# Designing a minibinder against an anti-sigma factor antagonist

Target, an anti-sigma factor antagonist: MERPELSIAVQRTADEAVVTLVGEIDMLTAARLSSTVNELLTDPPPRIVLDLAGVTFCDSQGLGTLVVLSRKASHSRSPLILTNVGDFLLRVLDITGLRSALMVRNEQSAG

Starting binder: SEFEEAIEEFKKEGASDEEAERYARIFIGLAKILGVEYGEEYIELLKRIAKKFAKAPEDIIDLIEDFVEFVEENQ

Predicted complex (target, then binder):
Amino acid sequence: MERPELSIAVQRTADEAVVTLVGEIDMLTAARLSSTVNELLTDPPPRIVLDLAGVTFCDSQGLGTLVVLSRKASHSRSPLILTNVGDFLLRVLDITGLRSALMVRNEQSAG
Amino acid sequence: SEFEEAIEEFKKEGASDEEAERYARIFIGLAKILGVEYGEEYIELLKRIAKKFAKAPEDIIDLIEDFVEFVEENQ
Repeated sequence: MERPELSIAVQRTADEAVVTLVGEIDMLTAARLSSTVNELLTDPPPRIVLDLAGVTFCDSQGLGTLVVLSRKASHSRSPLILTNVGDFLLRVLDITGLRSALMVRNEQSAG
Repeated sequence: SEFEEAIEEFKKEGASDEEAERYARIFIGLAKILGVEYGEEYIELLKRIAKKFAKAPEDIIDLIEDFVEFVEENQ
């Protein structure tokens, strides 16, 4: 099945690399996310920001991939910060205590 | 033991014997993933998670359980 898709866009500045995700993070798409983050870590920015506003689905393997990448990014001194985390995933992160481990920066839209 | 202490906290929040044992196993895995060793922080985490699991939908608990198992198997 080739249906699950994940679009990945990277914008780098002096202060951070912003990785914008649209689609689903699961077993079938996690490798593309991993490749993108691993490539950034070959020349690590001061921090990596994952913008999850467009993420519509994240299963247990997607969540596990985020944890692994977060650990790898921290080892490279380029902490991985999650932003615009949807309500379902945010609830999972809050319940598990992973919100602090994954460094969630969830901003409300001001308009 | 740490496991038995976790079971008791989940029971305090209304879990059955079987639920509390399941939730305690999940919690032990989460503490390892988070790098939280036994102590004040560990106990605060346990109490918070026990309260949250009491209100959590089963599909979220299932996802968390699968996540913990995934991380443990892929370390």

All structures and binding outcomes here are computer predictions, not measurements.

## Step 1: I60V + F67G

With I60V + F67G, the modelled interface deteriorates sharply relative to the parent, the best design so far, which here is the starting binder. In the parent's helix 4, I60 rests against target F88 and R91, while F67 covers target S60, L63, G64, V67 and L98. The edited binder cannot be placed reliably. Both edits remove nonpolar surface, and glycine may also destabilize the helix. Neither is kept.

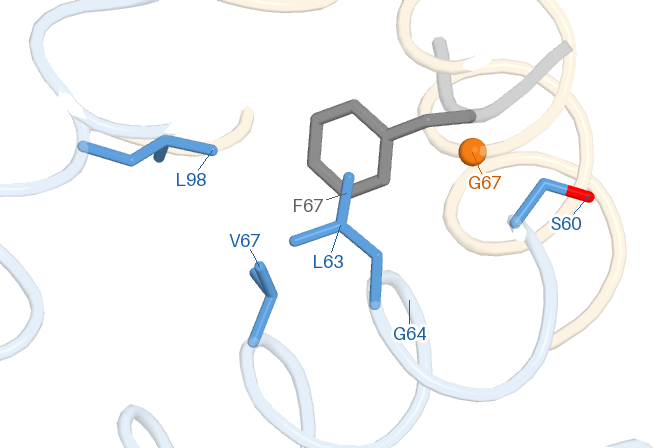
Binder edit F67G, with the old side chain in gray, the new residue in orange, and target S60, L63, G64, V67 and L98 in blue. The close-ups each come from a single predicted structure, whose polar contacts are dashed; the text goes by what most predictions agree on, which may be fewer bonds.

## Step 2: I49W + P57Q

I49W + P57Q makes the modelled interface deteriorate greatly, so the parent stands. Binder I49, in helix 3, only grazes target I95 and T96, and the binder's loop residue P57 leans on target R91. No dependable binding arrangement emerges afterward. Tryptophan may crowd its neighbours, or losing proline may loosen the loop.

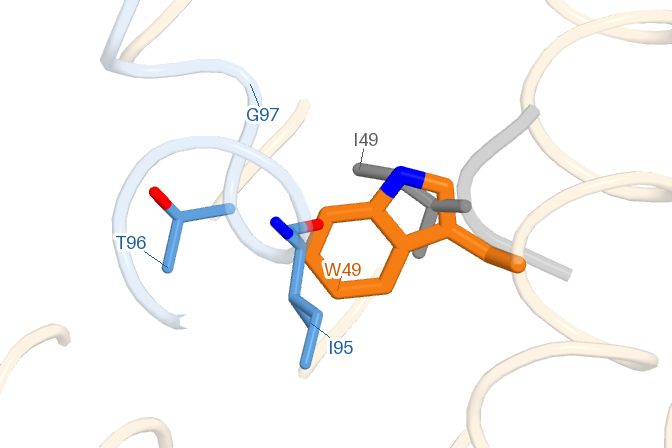
Binder edit I49W beside target I95, T96 and G97.

## Step 3: L34F + L63M

Under L34F + L63M the modelled interface deteriorates, and both edits are dropped. In binder helix 2, F34 keeps leucine's contacts with target G97 and L98 and adds T96. In helix 4, M63 retains target D59, S60, F88 and V92 and adds the target's own L63. These gains do not explain the decline: touching more residues need not mean fitting better.

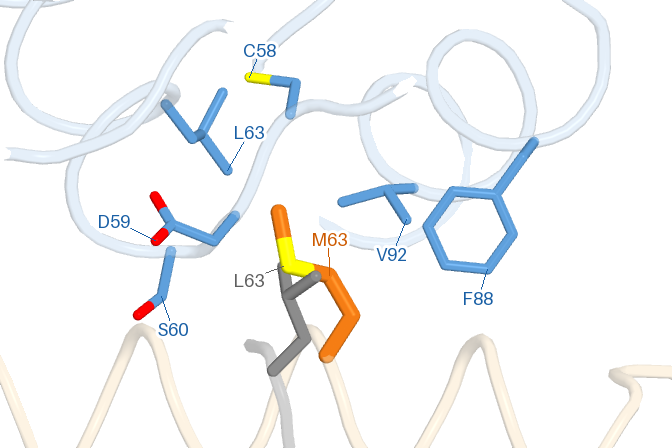
Binder edit L63M among target C58, D59, S60, L63, F88 and V92.

## Step 4: D59S + L63M

The pair D59S + L63M causes the modelled interface to deteriorate steeply and is discarded. Binder D59, in helix 4, has no stable target contact, while binder L63 lies against target D59, S60, F88 and V92. The variant's placement is uncertain. Methionine appears in this decline and the previous one, which casts suspicion on it, though removing aspartate could also disturb the start of the helix.

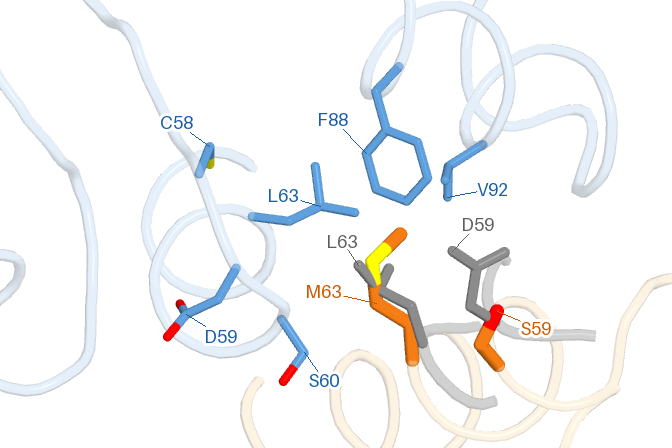
Binder edits L63M + D59S with target C58, D59, S60, L63, F88 and V92.

## Step 5: F53W + I64V

After F53W + I64V, the modelled interface deteriorates, leaving the parent in place. In binder helix 3, W53 still meets target I95 and adds a hydrogen bond to its backbone. In helix 4, the shorter V64 keeps target T96 but loses I95. Binder I60 picks up that target residue, while binder L34 loses target G97. The new hydrogen bond may not make up for looser nonpolar packing.

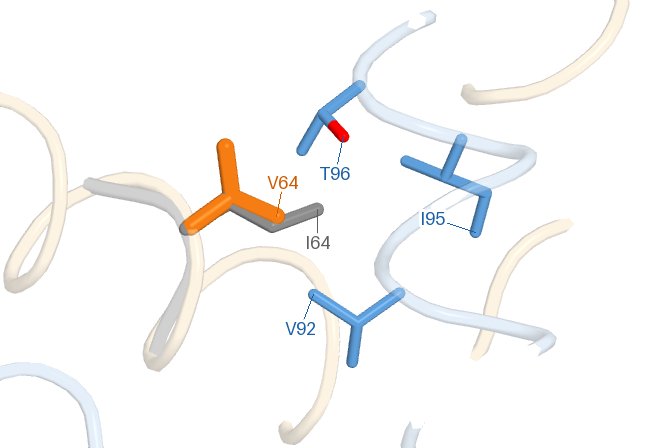
Binder edit I64V near target V92, I95 and T96.

## Step 6: I49M + F53I

I49M + F53I leaves the modelled interface essentially unchanged, and the parent is retained. Binder M49 settles against target I95, which isoleucine only brushed, and binder I53 preserves phenylalanine's contact with the same residue. This patch seems to accept different hydrophobic shapes, although one edit could be offsetting the other.

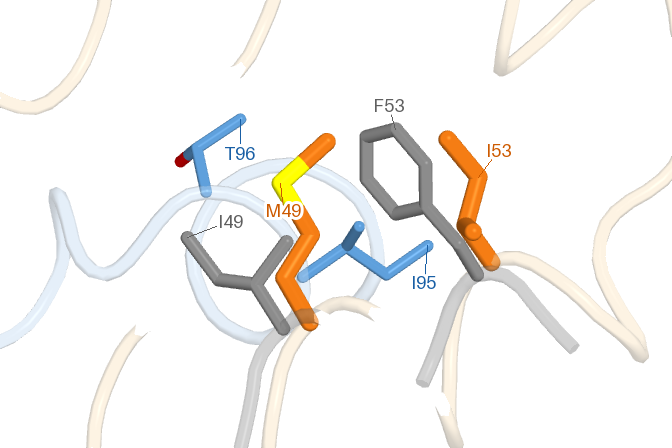
Binder edits I49M + F53I next to target I95 and T96.

## Step 7: P57D + I64T

With P57D + I64T, the modelled interface deteriorates markedly, and neither edit carries forward. Binder D57 loses proline's contact with target R91. Binder T64 holds target T96 but gives up I95, which binder I60 now touches. A small polar side chain is probably a poor partner for this hydrophobic patch, though the loop edit may contribute too.

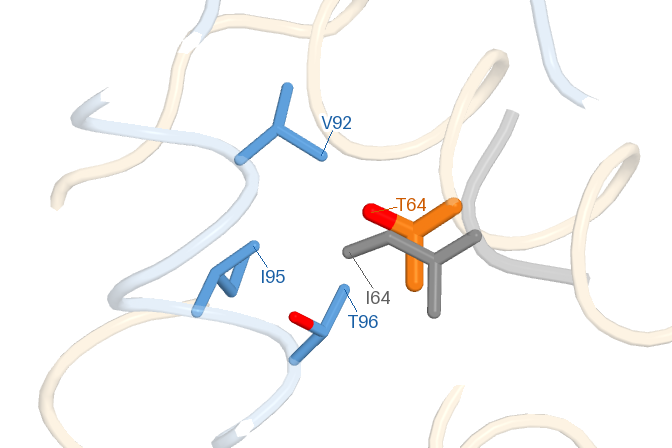
Binder edit I64T facing target V92, I95 and T96.

## Step 8: I64Y + F70I

On introducing I64Y + F70I, the modelled interface deteriorates severely, so the parent stays. Binder I64 had contacted target I95 and T96, and F70, farther along helix 4, had covered target Q61 and G64. The new complex is too uncertain to interpret. Tyrosine may be too bulky at 64, and isoleucine may cover the target's glycine less well than a flat ring.

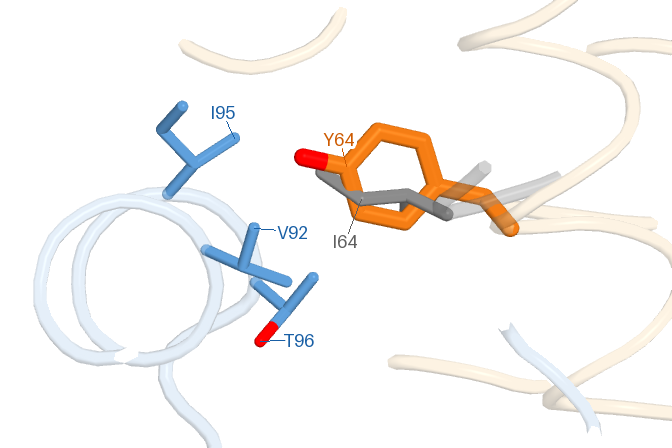
Binder edit I64Y alongside target V92, I95 and T96.

## Step 9: L30E + Q75D

L30E + Q75D makes the modelled interface deteriorate sharply and is set aside. In binder helix 2, E30 touches target T96 just as leucine did. At the binder's C terminus, D75 loses glutamine's faint contact with target R71 and forms no salt bridge. The contacts change little, so the cost may lie in partly burying a charge at 30.

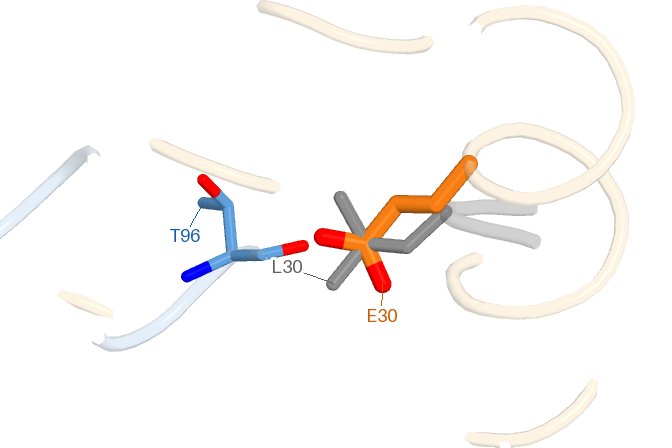
Binder edit L30E beside target T96.

## Step 10: K52I + Q75Y

Following K52I + Q75Y, the modelled interface deteriorates greatly, and both edits are dropped. In the parent, K52 of helix 3 lies against target I95, and Q75 skims target R71. The variant has no trustworthy placement, so its contacts offer no explanation. More hydrophobic side chains do not automatically help.

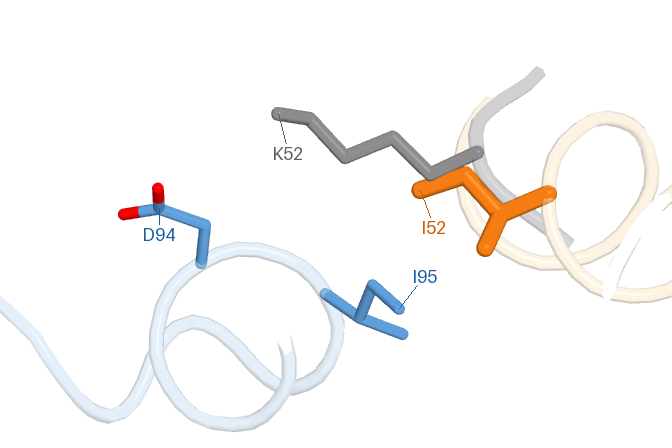
Binder edit K52I near target D94 and I95.

## Step 11: F3Y + L63Y

With F3Y + L63Y, the modelled interface improves greatly, and this design becomes the parent. Binder position 3, in helix 1, has no lasting target contact before or after. Binder Y63 keeps leucine's contacts with target D59, S60, F88 and V92, adds target C58 and L63, and hydrogen-bonds to the backbone of target C58 and D59.

Tyrosine appears well suited to a site where hydrophobic side chains adjoin a loop: its ring can pack while its hydroxyl reaches backbone polar groups. The contacts point to Y63, although the two edits are not tested separately.

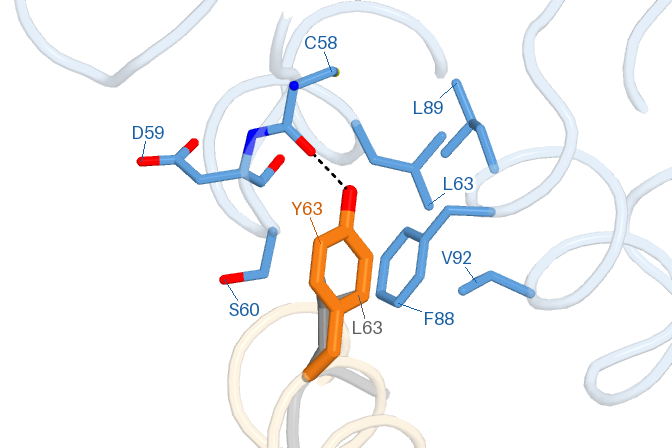
Binder edit L63Y among target C58, D59, S60, L63, F88, L89 and V92.

## Step 12: Y63N + V71H

Y63N + V71H causes the modelled interface to deteriorate steeply against the new parent, which is kept. The binder can no longer be positioned with confidence. Asparagine can form hydrogen bonds, but is probably too short to span from target F88 and V92 to the C58 and D59 backbone as tyrosine does. Binder H71 also puts a larger, polar ring where valine lightly touched target G64 and R71.

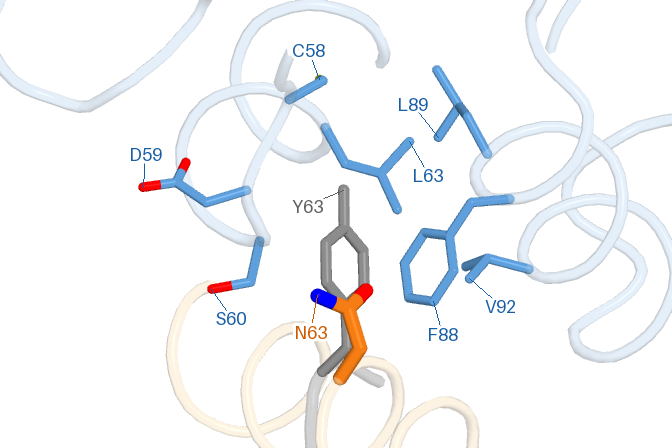
Binder edit Y63N with target C58, D59, S60, L63, F88, L89 and V92.

## Step 13: I33K + F67V

Under I33K + F67V, the modelled interface deteriorates markedly, and the pair is discarded. In binder helix 2, the backbone hydrogen bond from I33 to target R71 gives way to a glancing contact, perhaps because lysine and arginine repel. Binder V67 keeps target S60 and L63 but loses target G64, V67 and L98. Valine may be too short to reach across this hydrophobic surface.

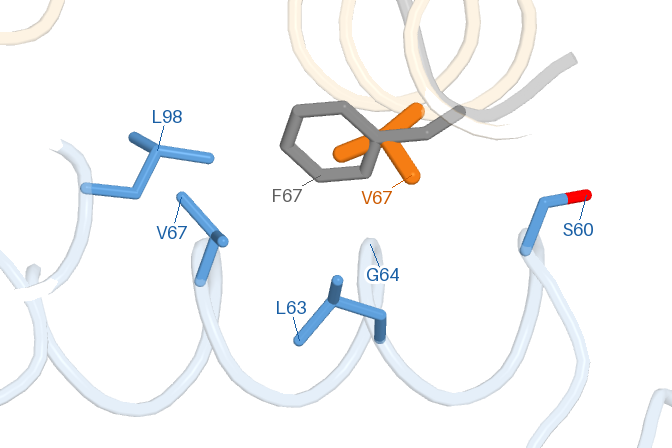
Binder edit F67V facing target S60, L63, G64, V67 and L98.

## Step 14: I49Y + F70D

After I49Y + F70D, the modelled interface deteriorates severely, so the parent stands. Binder Y49 now rests on target T96 and hydrogen-bonds to the backbone of T96 and G97. Binder D70 keeps target Q61 and hydrogen-bonds to S60, but loses G64. Binder K52 also gains a hydrogen bond to the backbone of target D94. These bonds may fail to repay the loss of the ring at 70 and the cost of stripping water from polar groups.

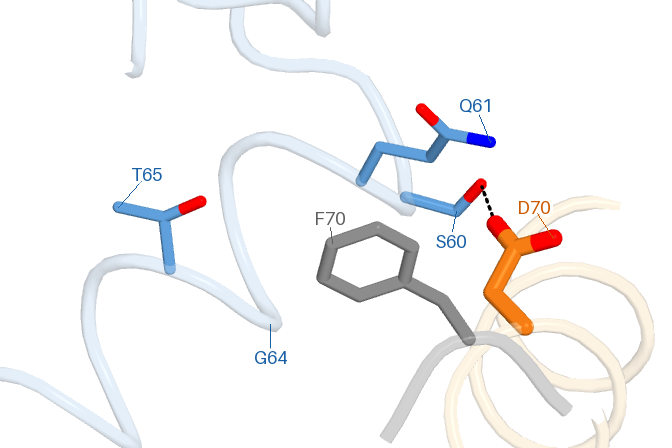
Binder edit F70D beside target S60, Q61, G64 and T65.

## Step 15: I33Y + I64M

I33Y + I64M makes the modelled interface deteriorate sharply, and neither edit is kept. Binder Y33 trades the backbone hydrogen bond to target R71 for packing against target V67 and L98. Binder M64 keeps target T96 but loses I95, as valine and threonine did. Either loss could matter, and the pattern at 64 suggests that shape counts as well as hydrophobicity.

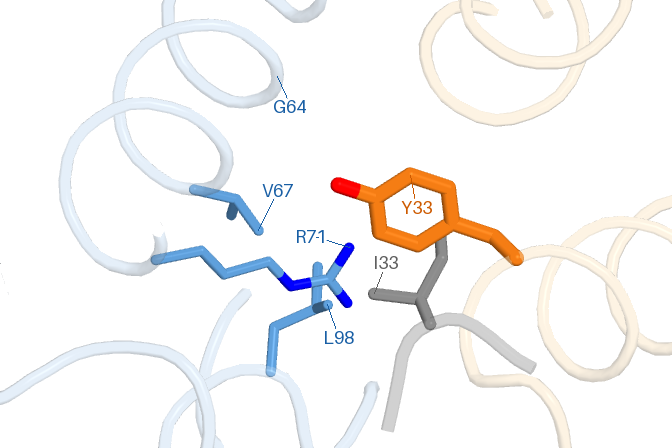
Binder edit I33Y near target G64, V67, R71 and L98.

## Step 16: A56T + F67L

With A56T + F67L, the modelled interface improves, and both edits are kept. The binder's loop residue 56 only grazes target I95, whether alanine or threonine. Binder L67 retains target L63 and L98 while giving up S60, G64 and V67. Elsewhere, binder L30 and I33 gain target L98, binder I60 regains the contact with target R91 seen at the start, and binder Y63 loses target L63.

Leucine may be long enough to reach target L98, unlike valine, yet compact enough to let helix 2 settle closer. A contribution from T56 cannot be excluded.

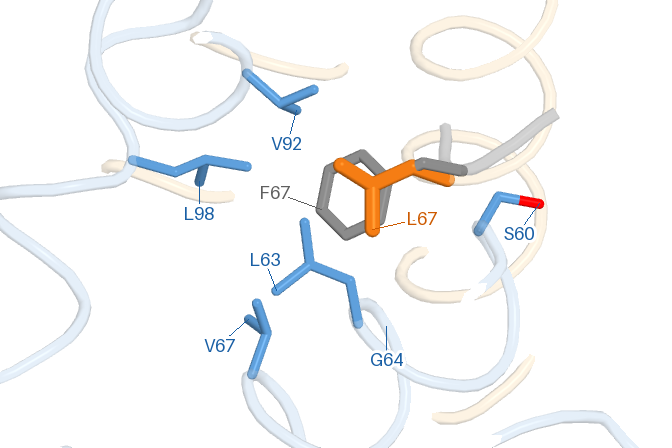
Binder edit F67L among target S60, L63, G64, V67, V92 and L98.

## The resulting design

The best design carries F3Y + A56T + L63Y + F67L. Its modelled interface is confidently predicted and greatly improved over the start.

Final binder: SEYEEAIEEFKKEGASDEEAERYARIFIGLAKILGVEYGEEYIELLKRIAKKFAKTPEDIIDYIEDLVEFVEENQ

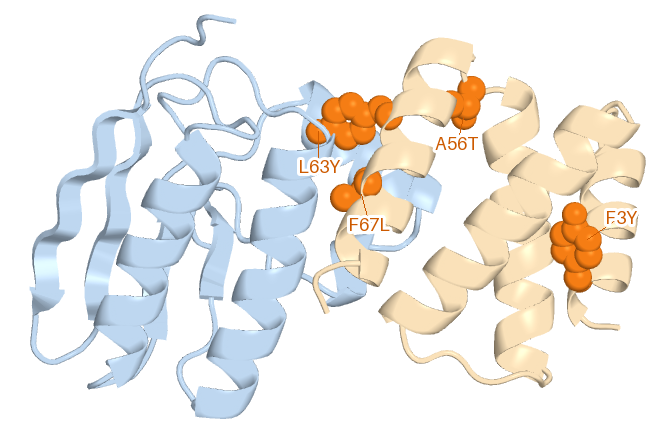
The whole final complex, with the target in pale blue, the binder in pale orange and side chains that differ from the start as orange spheres.

## What this target wants from a binder

The predictions favor a largely hydrophobic face centred on binder helix 4. Because the edits came in pairs, preferences at single positions are inferences.

At binder position 63, they favor tyrosine, which packs against target F88 and V92 while hydrogen-bonding to the backbone of target C58 and D59. At 67, they favor leucine, reaching target L63 and L98. Isoleucine suits 60, against target F88 and R91, and 64, against target I95 and T96; every pair that replaced I64 fared worse. Binder F70 and V71 complete this face with nonpolar cover around target G64.

From binder helix 2, the aliphatic L30, I33 and L34 gather around target L98, with I33 also making a backbone hydrogen bond to target R71. From helix 3, K52 and F53 meet target I95, and isoleucine is tolerated at 53 alongside M49.

The predictions disfavor designs with glycine or valine at binder position 67, methionine or asparagine at 63, charges at 30, 33 or 70, or large aromatics at 49. Added hydrogen bonds accompany a better modelled interface here only when the existing nonpolar packing is preserved.